Engineer: The target is peptide deformylase from Histophilus somni: MALLNVLIYPDERLKTVAEPVSVFDEELQTFIDNMFETMYHEEGIGLAATQVNVHKRIITIDIEGTKENQIVLINPKILESFGETGIEEGCLSLPGLRGFVPRKETVKVKAQNRQGEEFMLDADGLLAICIQHEIDHLNGIVFADHLSPLKRQRMKEKLLKLQKQIAKNR

The starting binder is this antibody Fv: VH: QVQLVQSGAEVKKPGSSVKVSCKASGYTSTSSEANWVRQAPGQGLEWMGWIQPYVNMYYYNPKFKGRVTITADKSTSTAYMELSSLRSEDTAVYYCARSESRRPFRYWGQGTTVTVSS VL: DIVMTQSPDSLAVSLGERATINCRSSQSLEEVSGNNYLEWYQQKPGQPPKLLIYKASNRASGVPDRFSGSGSGTDFTLTISSLQAEDVAVYYCFHNLKTPFTFGGGTKVEIK

Predicted starting complex, target first:
Amino acid sequence: MALLNVLIYPDERLKTVAEPVSVFDEELQTFIDNMFETMYHEEGIGLAATQVNVHKRIITIDIEGTKENQIVLINPKILESFGETGIEEGCLSLPGLRGFVPRKETVKVKAQNRQGEEFMLDADGLLAICIQHEIDHLNGIVFADHLSPLKRQRMKEKLLKLQKQIAKNR
Amino acid sequence: QVQLVQSGAEVKKPGSSVKVSCKASGYTSTSSEANWVRQAPGQGLEWMGWIQPYVNMYYYNPKFKGRVTITADKSTSTAYMELSSLRSEDTAVYYCARSESRRPFRYWGQGTTVTVSS
Amino acid sequence: DIVMTQSPDSLAVSLGERATINCRSSQSLEEVSGNNYLEWYQQKPGQPPKLLIYKASNRASGVPDRFSGSGSGTDFTLTISSLQAEDVAVYYCFHNLKTPFTFGGGTKVEIK
Repeated sequence: MALLNVLIYPDERLKTVAEPVSVFDEELQTFIDNMFETMYHEEGIGLAATQVNVHKRIITIDIEGTKENQIVLINPKILESFGETGIEEGCLSLPGLRGFVPRKETVKVKAQNRQGEEFMLDADGLLAICIQHEIDHLNGIVFADHLSPLKRQRMKEKLLKLQKQIAKNR
Repeated sequence: QVQLVQSGAEVKKPGSSVKVSCKASGYTSTSSEANWVRQAPGQGLEWMGWIQPYVNMYYYNPKFKGRVTITADKSTSTAYMELSSLRSEDTAVYYCARSESRRPFRYWGQGTTVTVSS
Repeated sequence: DIVMTQSPDSLAVSLGERATINCRSSQSLEEVSGNNYLEWYQQKPGQPPKLLIYKASNRASGVPDRFSGSGSGTDFTLTISSLQAEDVAVYYCFHNLKTPFTFGGGTKVEIK
């Protein structure tokens, strides 16, 4: 298993709309395993393939981080959503930054697992928020895009400084 | 050891609904799936759907055309199967089955007889 | 949907002799890692089904070694090498490669 390189906002590749997965082979299985490894290494609860510069509609989620309840959503579609909620969201592509994002409280999702089997998922709480966050990534949207223009610009500036500092320390 | 105990026999009128419960006791993995299988008198086995209760993932056999709803209550370790718009051909024994993780069906409930008659 | 076809519908075998049950799937049950997602279940009258074989050839815990599964792709066989009185039952093949999952029609095994 290998760690993947996580793209950092405002990298333009984060704005790419992902394409559907049509082939469910060993290469996909290896990629999904690498996504989980990367997600755990970065201490995240969710990761979208867009964030690692792979433009396929693939999401990994593990809310509790125990590896016992890994969720893979391939070609996810929200069919129904209800209610209003929100938390201070973080993202592996916006390290060290958080922002409040309004989300739907519950979602009904149709997706495929890593073998390509279709299933339904009725989610609420943190899982519902995570799913909406990760689907945004597949559509080229980061949580900063839900914030005011002023807040978004401040985050962009902080992250550009961070990227320059990381490059110098390497 | 895992044990599955289902709710008791039911007699229902056509057009009504039935909700069968299946309580698990003993160790089960959080990735375990609860499956529902029915068997009409003198007939074979028919798979109805599954739920993974920990994250509420599910799939219903399209053969039932939306009449099946499978739910779970994690706090009581109980899975439920509801079949709506009952018909006489829905008369069957309904089994729950669970895996240790995803597959195979290692544990089976005792079955619940549902009789649909006017 | 994957259709599972069992043959024969019923089988009468003398005690101590070999019983052979066939199952054919309308699509390959082999997934990319080479595993065949085919299971065999035994059901005695008035009882729930009991797992015998999973992944085509793996015997479940507590199942006597006279039961064996074989085959791959679309063609599978359950063999009872020496039929015992307690083996009188209906046997079902079942696939769980992809949803919806389906059972075969069953094979009734009786003592001749």

Where do they meet?

Analyst: Numbering each chain sequentially, the site centres on the target's E117–D122 strand, flanked by its loop residues E64 and N69 and a patch around its D25. Heavy CDR2 pairs with the strand backbone to backbone. All structures and outcomes here are computed, with no experiment behind them.

Engineer: Heavy Y54 hydrogen-bonds to target E64 and rests against E64 and N69. True or false: with heavy Y54T, the antibody no longer binds as well.

Analyst: False; predicted binding is about equal. Threonine only grazes target N69, but heavy V55 now leans on that residue, perhaps compensating. The starting design remains the parent, meaning the best so far.

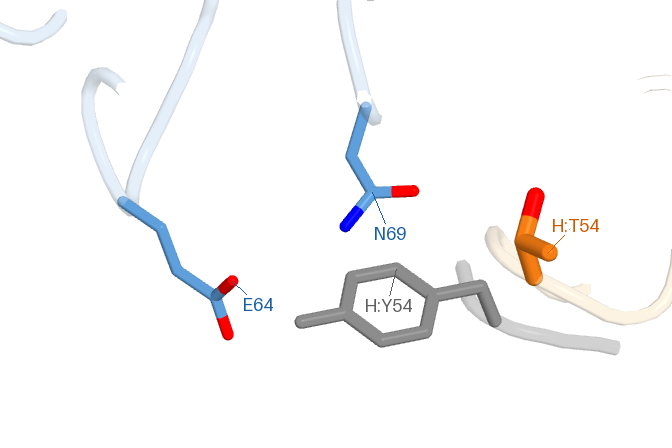
Heavy Y54T beside target E64 and N69, with the old side chain gray, the new one orange and target residues blue. Here and below, any dashes link polar atoms that lie close in one sampled model; the discussion ignores those that don't recur across predictions.

Engineer: Heavy R103 forms a salt bridge with target E117, which light L97 brushes. Is complex formation favoured or disfavoured by heavy R103Y/light L97V?

Analyst: Strongly disfavoured in the prediction, with no reliable binding geometry. Losing the charge pair is a plausible cause, though the two mutations aren't separated.

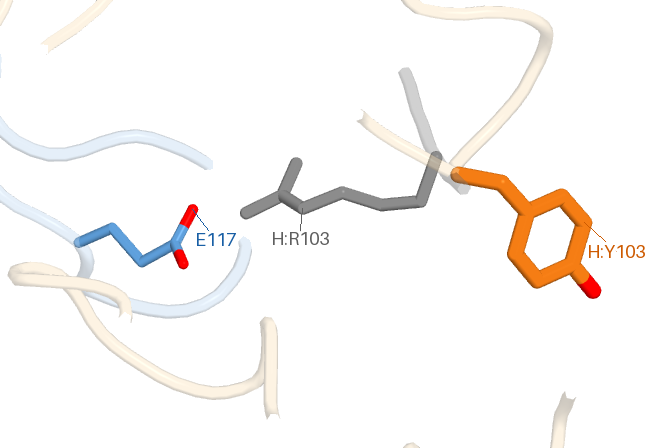
Heavy R103Y laid onto the parent's pose, near target E117.

Engineer: Heavy R102 also pairs with target E117 and hydrogen-bonds to Q115, while heavy Y54 holds target E64. What happens with heavy Y54H/R102G?

Analyst: Predicted binding gets much weaker, and the antibody can't be placed confidently. Glycine removes a partner for target E117 and may also loosen the loop.

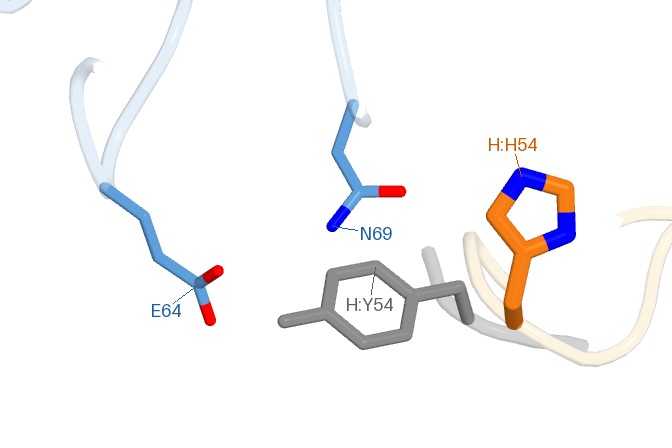
Heavy Y54H with target E64 and N69.

Engineer: Heavy N56 bonds backbone to backbone with target D122, and light S33 skims target E26. Gain, loss or no change from heavy N56K/light S33I?

Analyst: A predicted loss. The backbone bond survives and isoleucine settles against target E26, so the contacts don't explain it. Possibly a greasy side chain suits that carboxylate poorly.

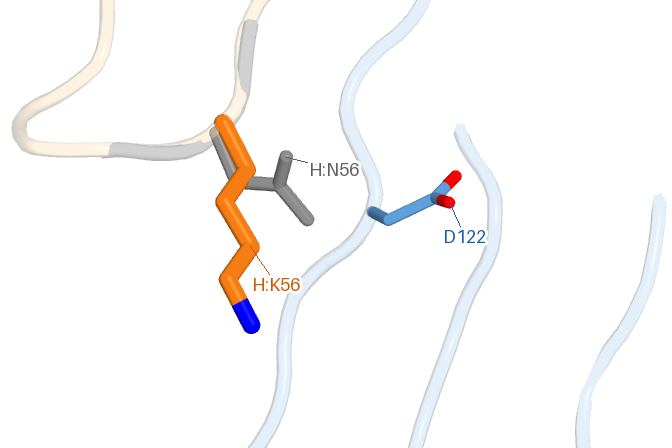
Heavy N56K beside target D122.

Engineer: Heavy M57 lies on target F119 and L121. Heavy Y58 covers target M120 through D122, hydrogen-bonding to D122 and the M120 backbone. Light V32 touches target D25. Does heavy M57W/heavy Y58M/light V32N bind less well than the parent?

Analyst: Yes, far less well by prediction, with no dependable pose. Tryptophan may crowd the hydrophobic patch, and methionine lacks tyrosine's ring and hydroxyl, but no single mutation can be blamed.

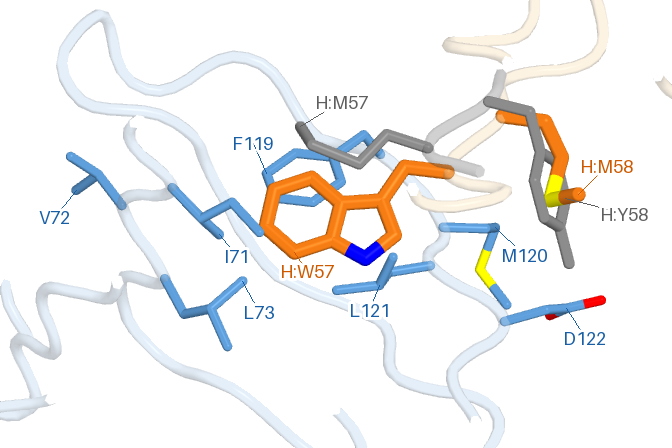
Heavy M57W/Y58M laid onto the parent's pose, with target I71, V72, L73 and F119 through D122.

Engineer: Light L97 and F101 both just reach target E117. True or false: light L97Y/F101Y no longer binds as well as the parent.

Analyst: False; it is predicted to bind better and becomes the parent. Light Y101 hydrogen-bonds to target E117, while light Y97 stays marginal. The hydroxyl meeting a carboxylate is a likely reason, although neither mutation appears alone.

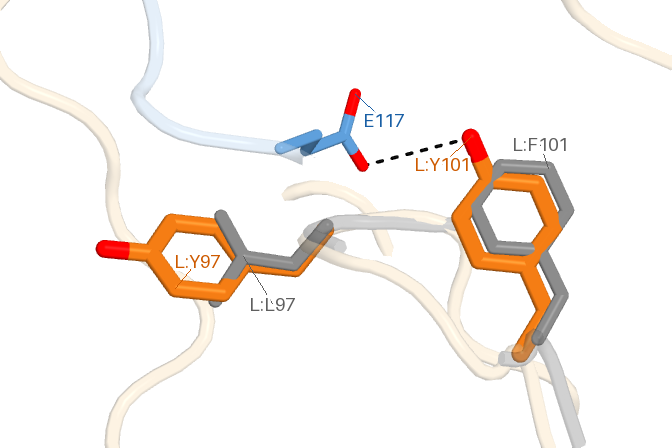
Light L97Y/F101Y around target E117.

Engineer: Heavy V55 sits against target I71. Does heavy V55L favour or disfavour the complex?

Analyst: It favours the modelled complex and is carried forward. Leucine keeps target I71 and also reaches N69, so its extra length probably fills spare room.

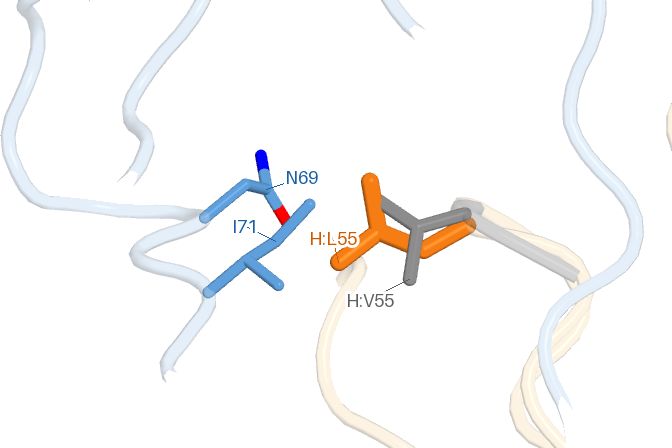
Heavy V55L with target N69 and I71.

Engineer: Heavy Y54 bonds to target E64 and leans on N69, and light T99 makes a backbone hydrogen bond to target E117. What happens if we go with heavy Y54H/light T99H?

Analyst: Predicted binding improves, and both are kept. Heavy H54 preserves tyrosine's contacts. Light H99 retains its bond, presses against target E117 and bonds to the E118 backbone. Heavy T30 and Q52 gain hydrogen bonds to target E68 and N69, respectively. Since heavy H54 is tolerated here, heavy R102G looks the likelier cause of the earlier drop.

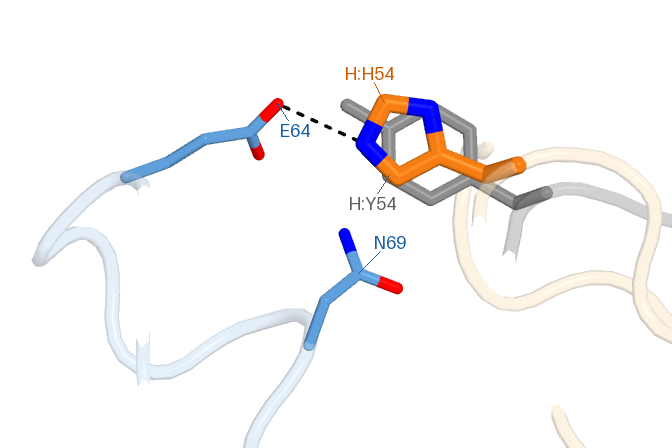
Heavy Y54H next to target E64 and N69.

Engineer: Light H99 now engages target E117 and E118. Gain, loss or no change from reverting it with light H99T?

Analyst: A computed loss, so histidine stays. Threonine keeps only the bond to the target E118 backbone, and heavy T30, Q52 and H54 lose their bonds to target E68, N69 and E64. This isolates a benefit from light H99, which may steady the whole antibody's orientation.

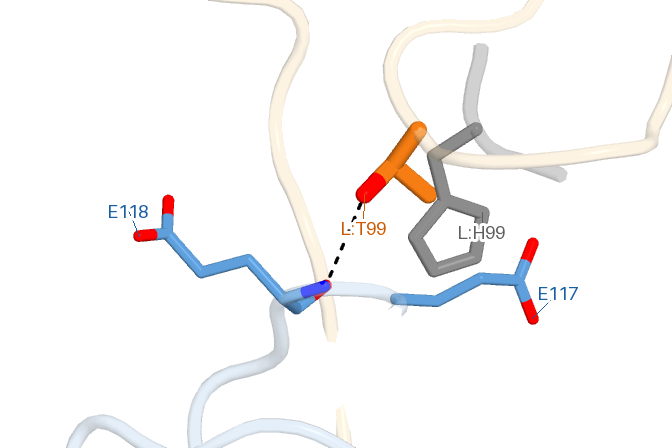
Light H99T beside target E117 and E118.

Engineer: Heavy S31 grazes target E68 and N69, while heavy N56 rests on target D122 and pairs with its backbone. Does heavy S31G/N56L bind less well than the parent?

Analyst: Yes, the prediction is weaker. Glycine's backbone bonds to target N69, and leucine keeps the D122 backbone bond but loses the packing. Glycine's flexibility or leucine's poor match to an acid could be responsible.

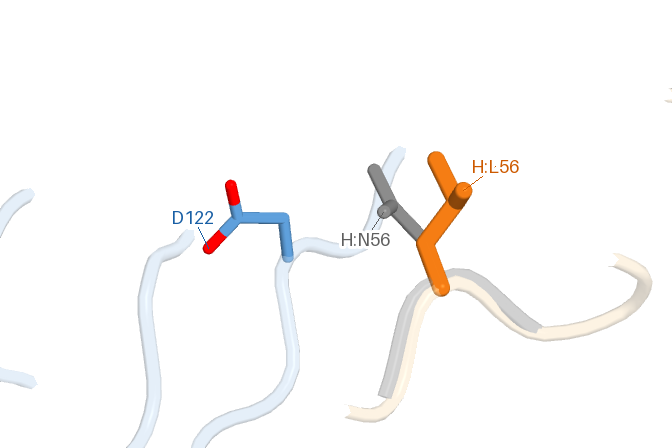
Heavy N56L beside target D122.

Engineer: Heavy Y58 now hydrogen-bonds to target K108 as well as D122 and the M120 backbone, and heavy R102 pairs with target E117. True or false: heavy Y58K/R102N falls short of the parent.

Analyst: True; expected binding is far weaker, and no trustworthy pose emerges. Lysine might repel target K108, and neutral asparagine cannot replace a salt bridge.

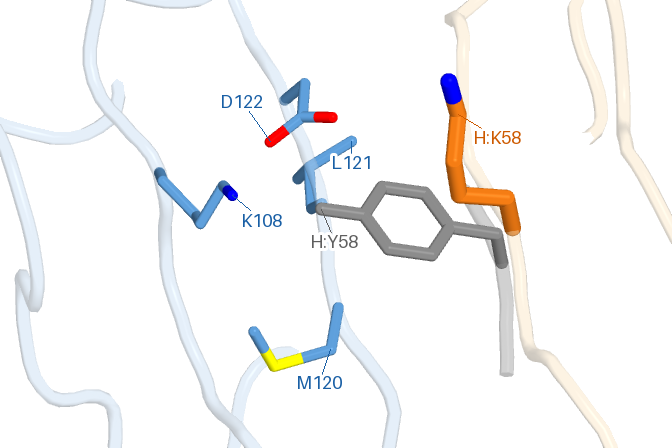
Heavy Y58K with target K108, M120, L121 and D122.

Engineer: Heavy Y59 lies against target E118, and light Y97 brushes target E117. Is the complex favoured or disfavoured by heavy Y59R/light Y97K?

Analyst: Heavily disfavoured, as computed. Arginine still lies against target E118 and adds a bond to its backbone, while lysine hardly meets E117. The contacts leave the drop unexplained, but positive charge near these acids is evidently no guarantee of improvement.

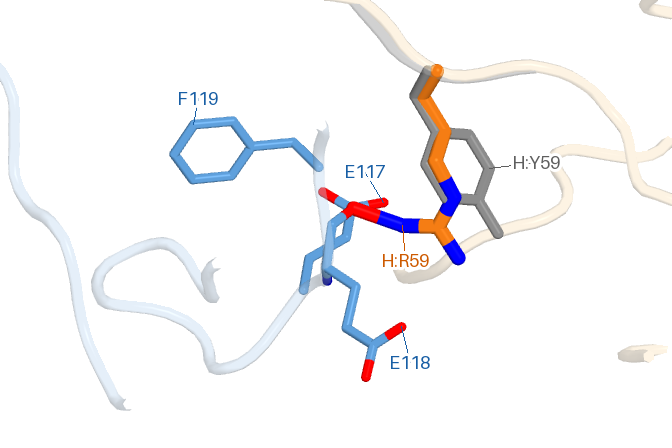
Heavy Y59R with target E117, E118 and F119.

Engineer: Between them, heavy Y58 and Y59 contact target K108, E118, M120 and D122. What happens with heavy Y58T/Y59A?

Analyst: Modelled binding gets much weaker, and the placement becomes uncertain. Both small residues still have backbone groups to offer, which suggests that strand pairing needs support from at least one of the rings.

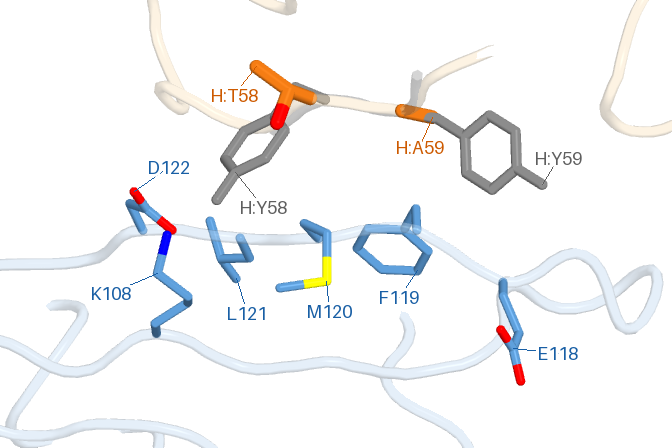
Heavy Y58T/Y59A laid onto the parent's pose, with target K108 and E118 through D122.

Engineer: Heavy P104 and light S33 have no lasting target contact in this parent, and light K98 skims target E117. Gain, loss or no change from heavy P104G/light S33K/light K98Q?

Analyst: A predicted gain, making this the parent. Heavy G104 still lacks steady contact and light Q98 remains marginal. Light K33 meets target Q29, though near the like-charged R114, and light Y101 now also nestles against target E117. The loops may be settling differently, but the credit can't be assigned.

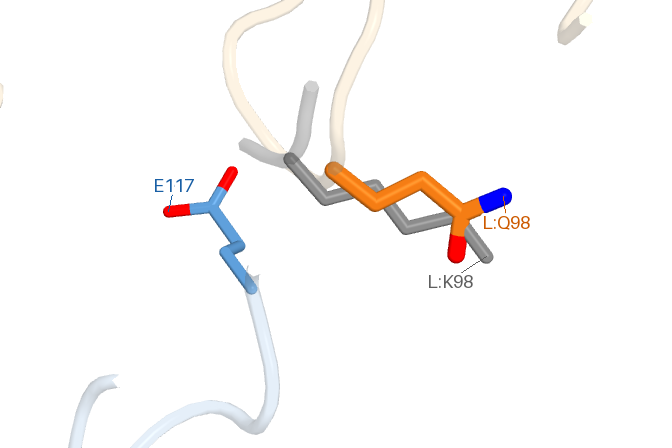
Light K98Q near target E117.

Engineer: Heavy R106 makes no consistent contact with the target. Does heavy R106D bind less well than the parent?

Analyst: No, about as well by prediction, and the parent stands. Aspartate doesn't engage the target either, probably explaining why charge reversal is tolerated, although heavy T30 loses its bonds to target E68.

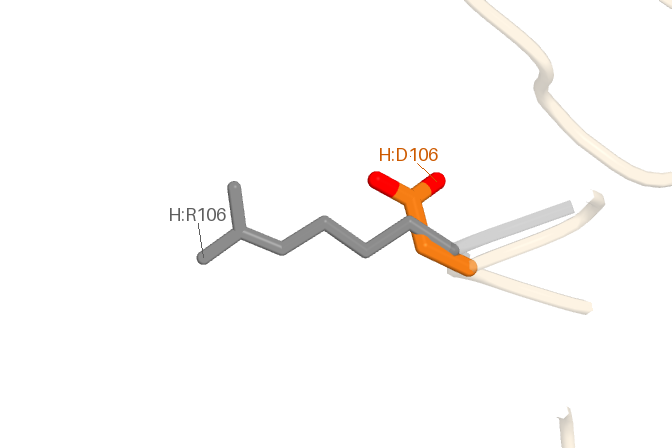
Heavy R106D, with no target residue close enough to draw.

Engineer: Heavy F105 also lacks a regular target partner. True or false: heavy F105M no longer binds as well as the parent.

Analyst: False; computed binding is roughly unchanged, so the parent is retained. Methionine likewise stays off the target, and light V32 loses its contact with target E26, apparently at little cost.

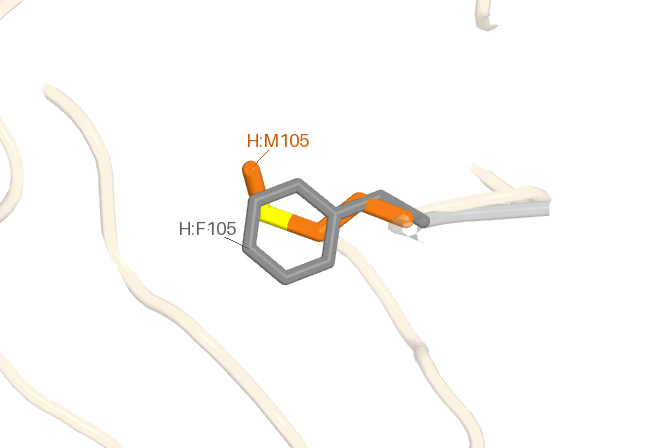
Heavy F105M, with no target residue near enough to show.

Engineer: Which design is best overall?

Analyst: The one carrying heavy Y54H/V55L/P104G and light S33K/L97Y/K98Q/T99H/F101Y. Its modelled interface is confident, and it is predicted to bind far better than the start: VH: QVQLVQSGAEVKKPGSSVKVSCKASGYTSTSSEANWVRQAPGQGLEWMGWIQPHLNMYYYNPKFKGRVTITADKSTSTAYMELSSLRSEDTAVYYCARSESRRGFRYWGQGTTVTVSS VL: DIVMTQSPDSLAVSLGERATINCRSSQSLEEVKGNNYLEWYQQKPGQPPKLLIYKASNRASGVPDRFSGSGSGTDFTLTISSLQAEDVAVYYCFHNYQHPYTFGGGTKVEIK

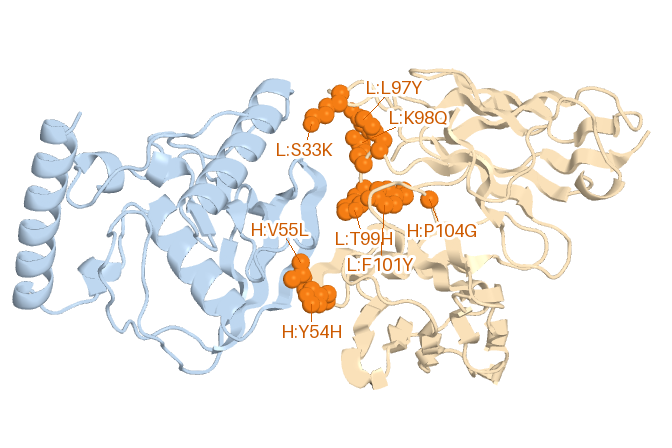
The final complex, with the target pale blue, the binder pale orange and side chains that differ from the start as orange spheres.

Engineer: What does this target want from a binder?

Analyst: The predictions favour backbone pairing from heavy N56 and Y58 to target D122 and M120, supported by large side chains: heavy W50 and M57 on target F119, and heavy Y58 and Y59 along the strand. Around target E117, they favour a positive charge at heavy 102 and hydrogen-bonding rings at light 99 and 101. Leucine at heavy 55 spans target N69 and I71, while polar heavy T30, Q52 and H54 hold the neighbouring loop. Heavy 54, 105 and 106 allow some variation.

They disfavour designs that replace heavy N56, Y58, Y59, R102 or R103, although that evidence comes from combined mutations and heavy R103 makes no salt bridge in the final interface. Returning light H99 to threonine weakens predicted binding even on its own.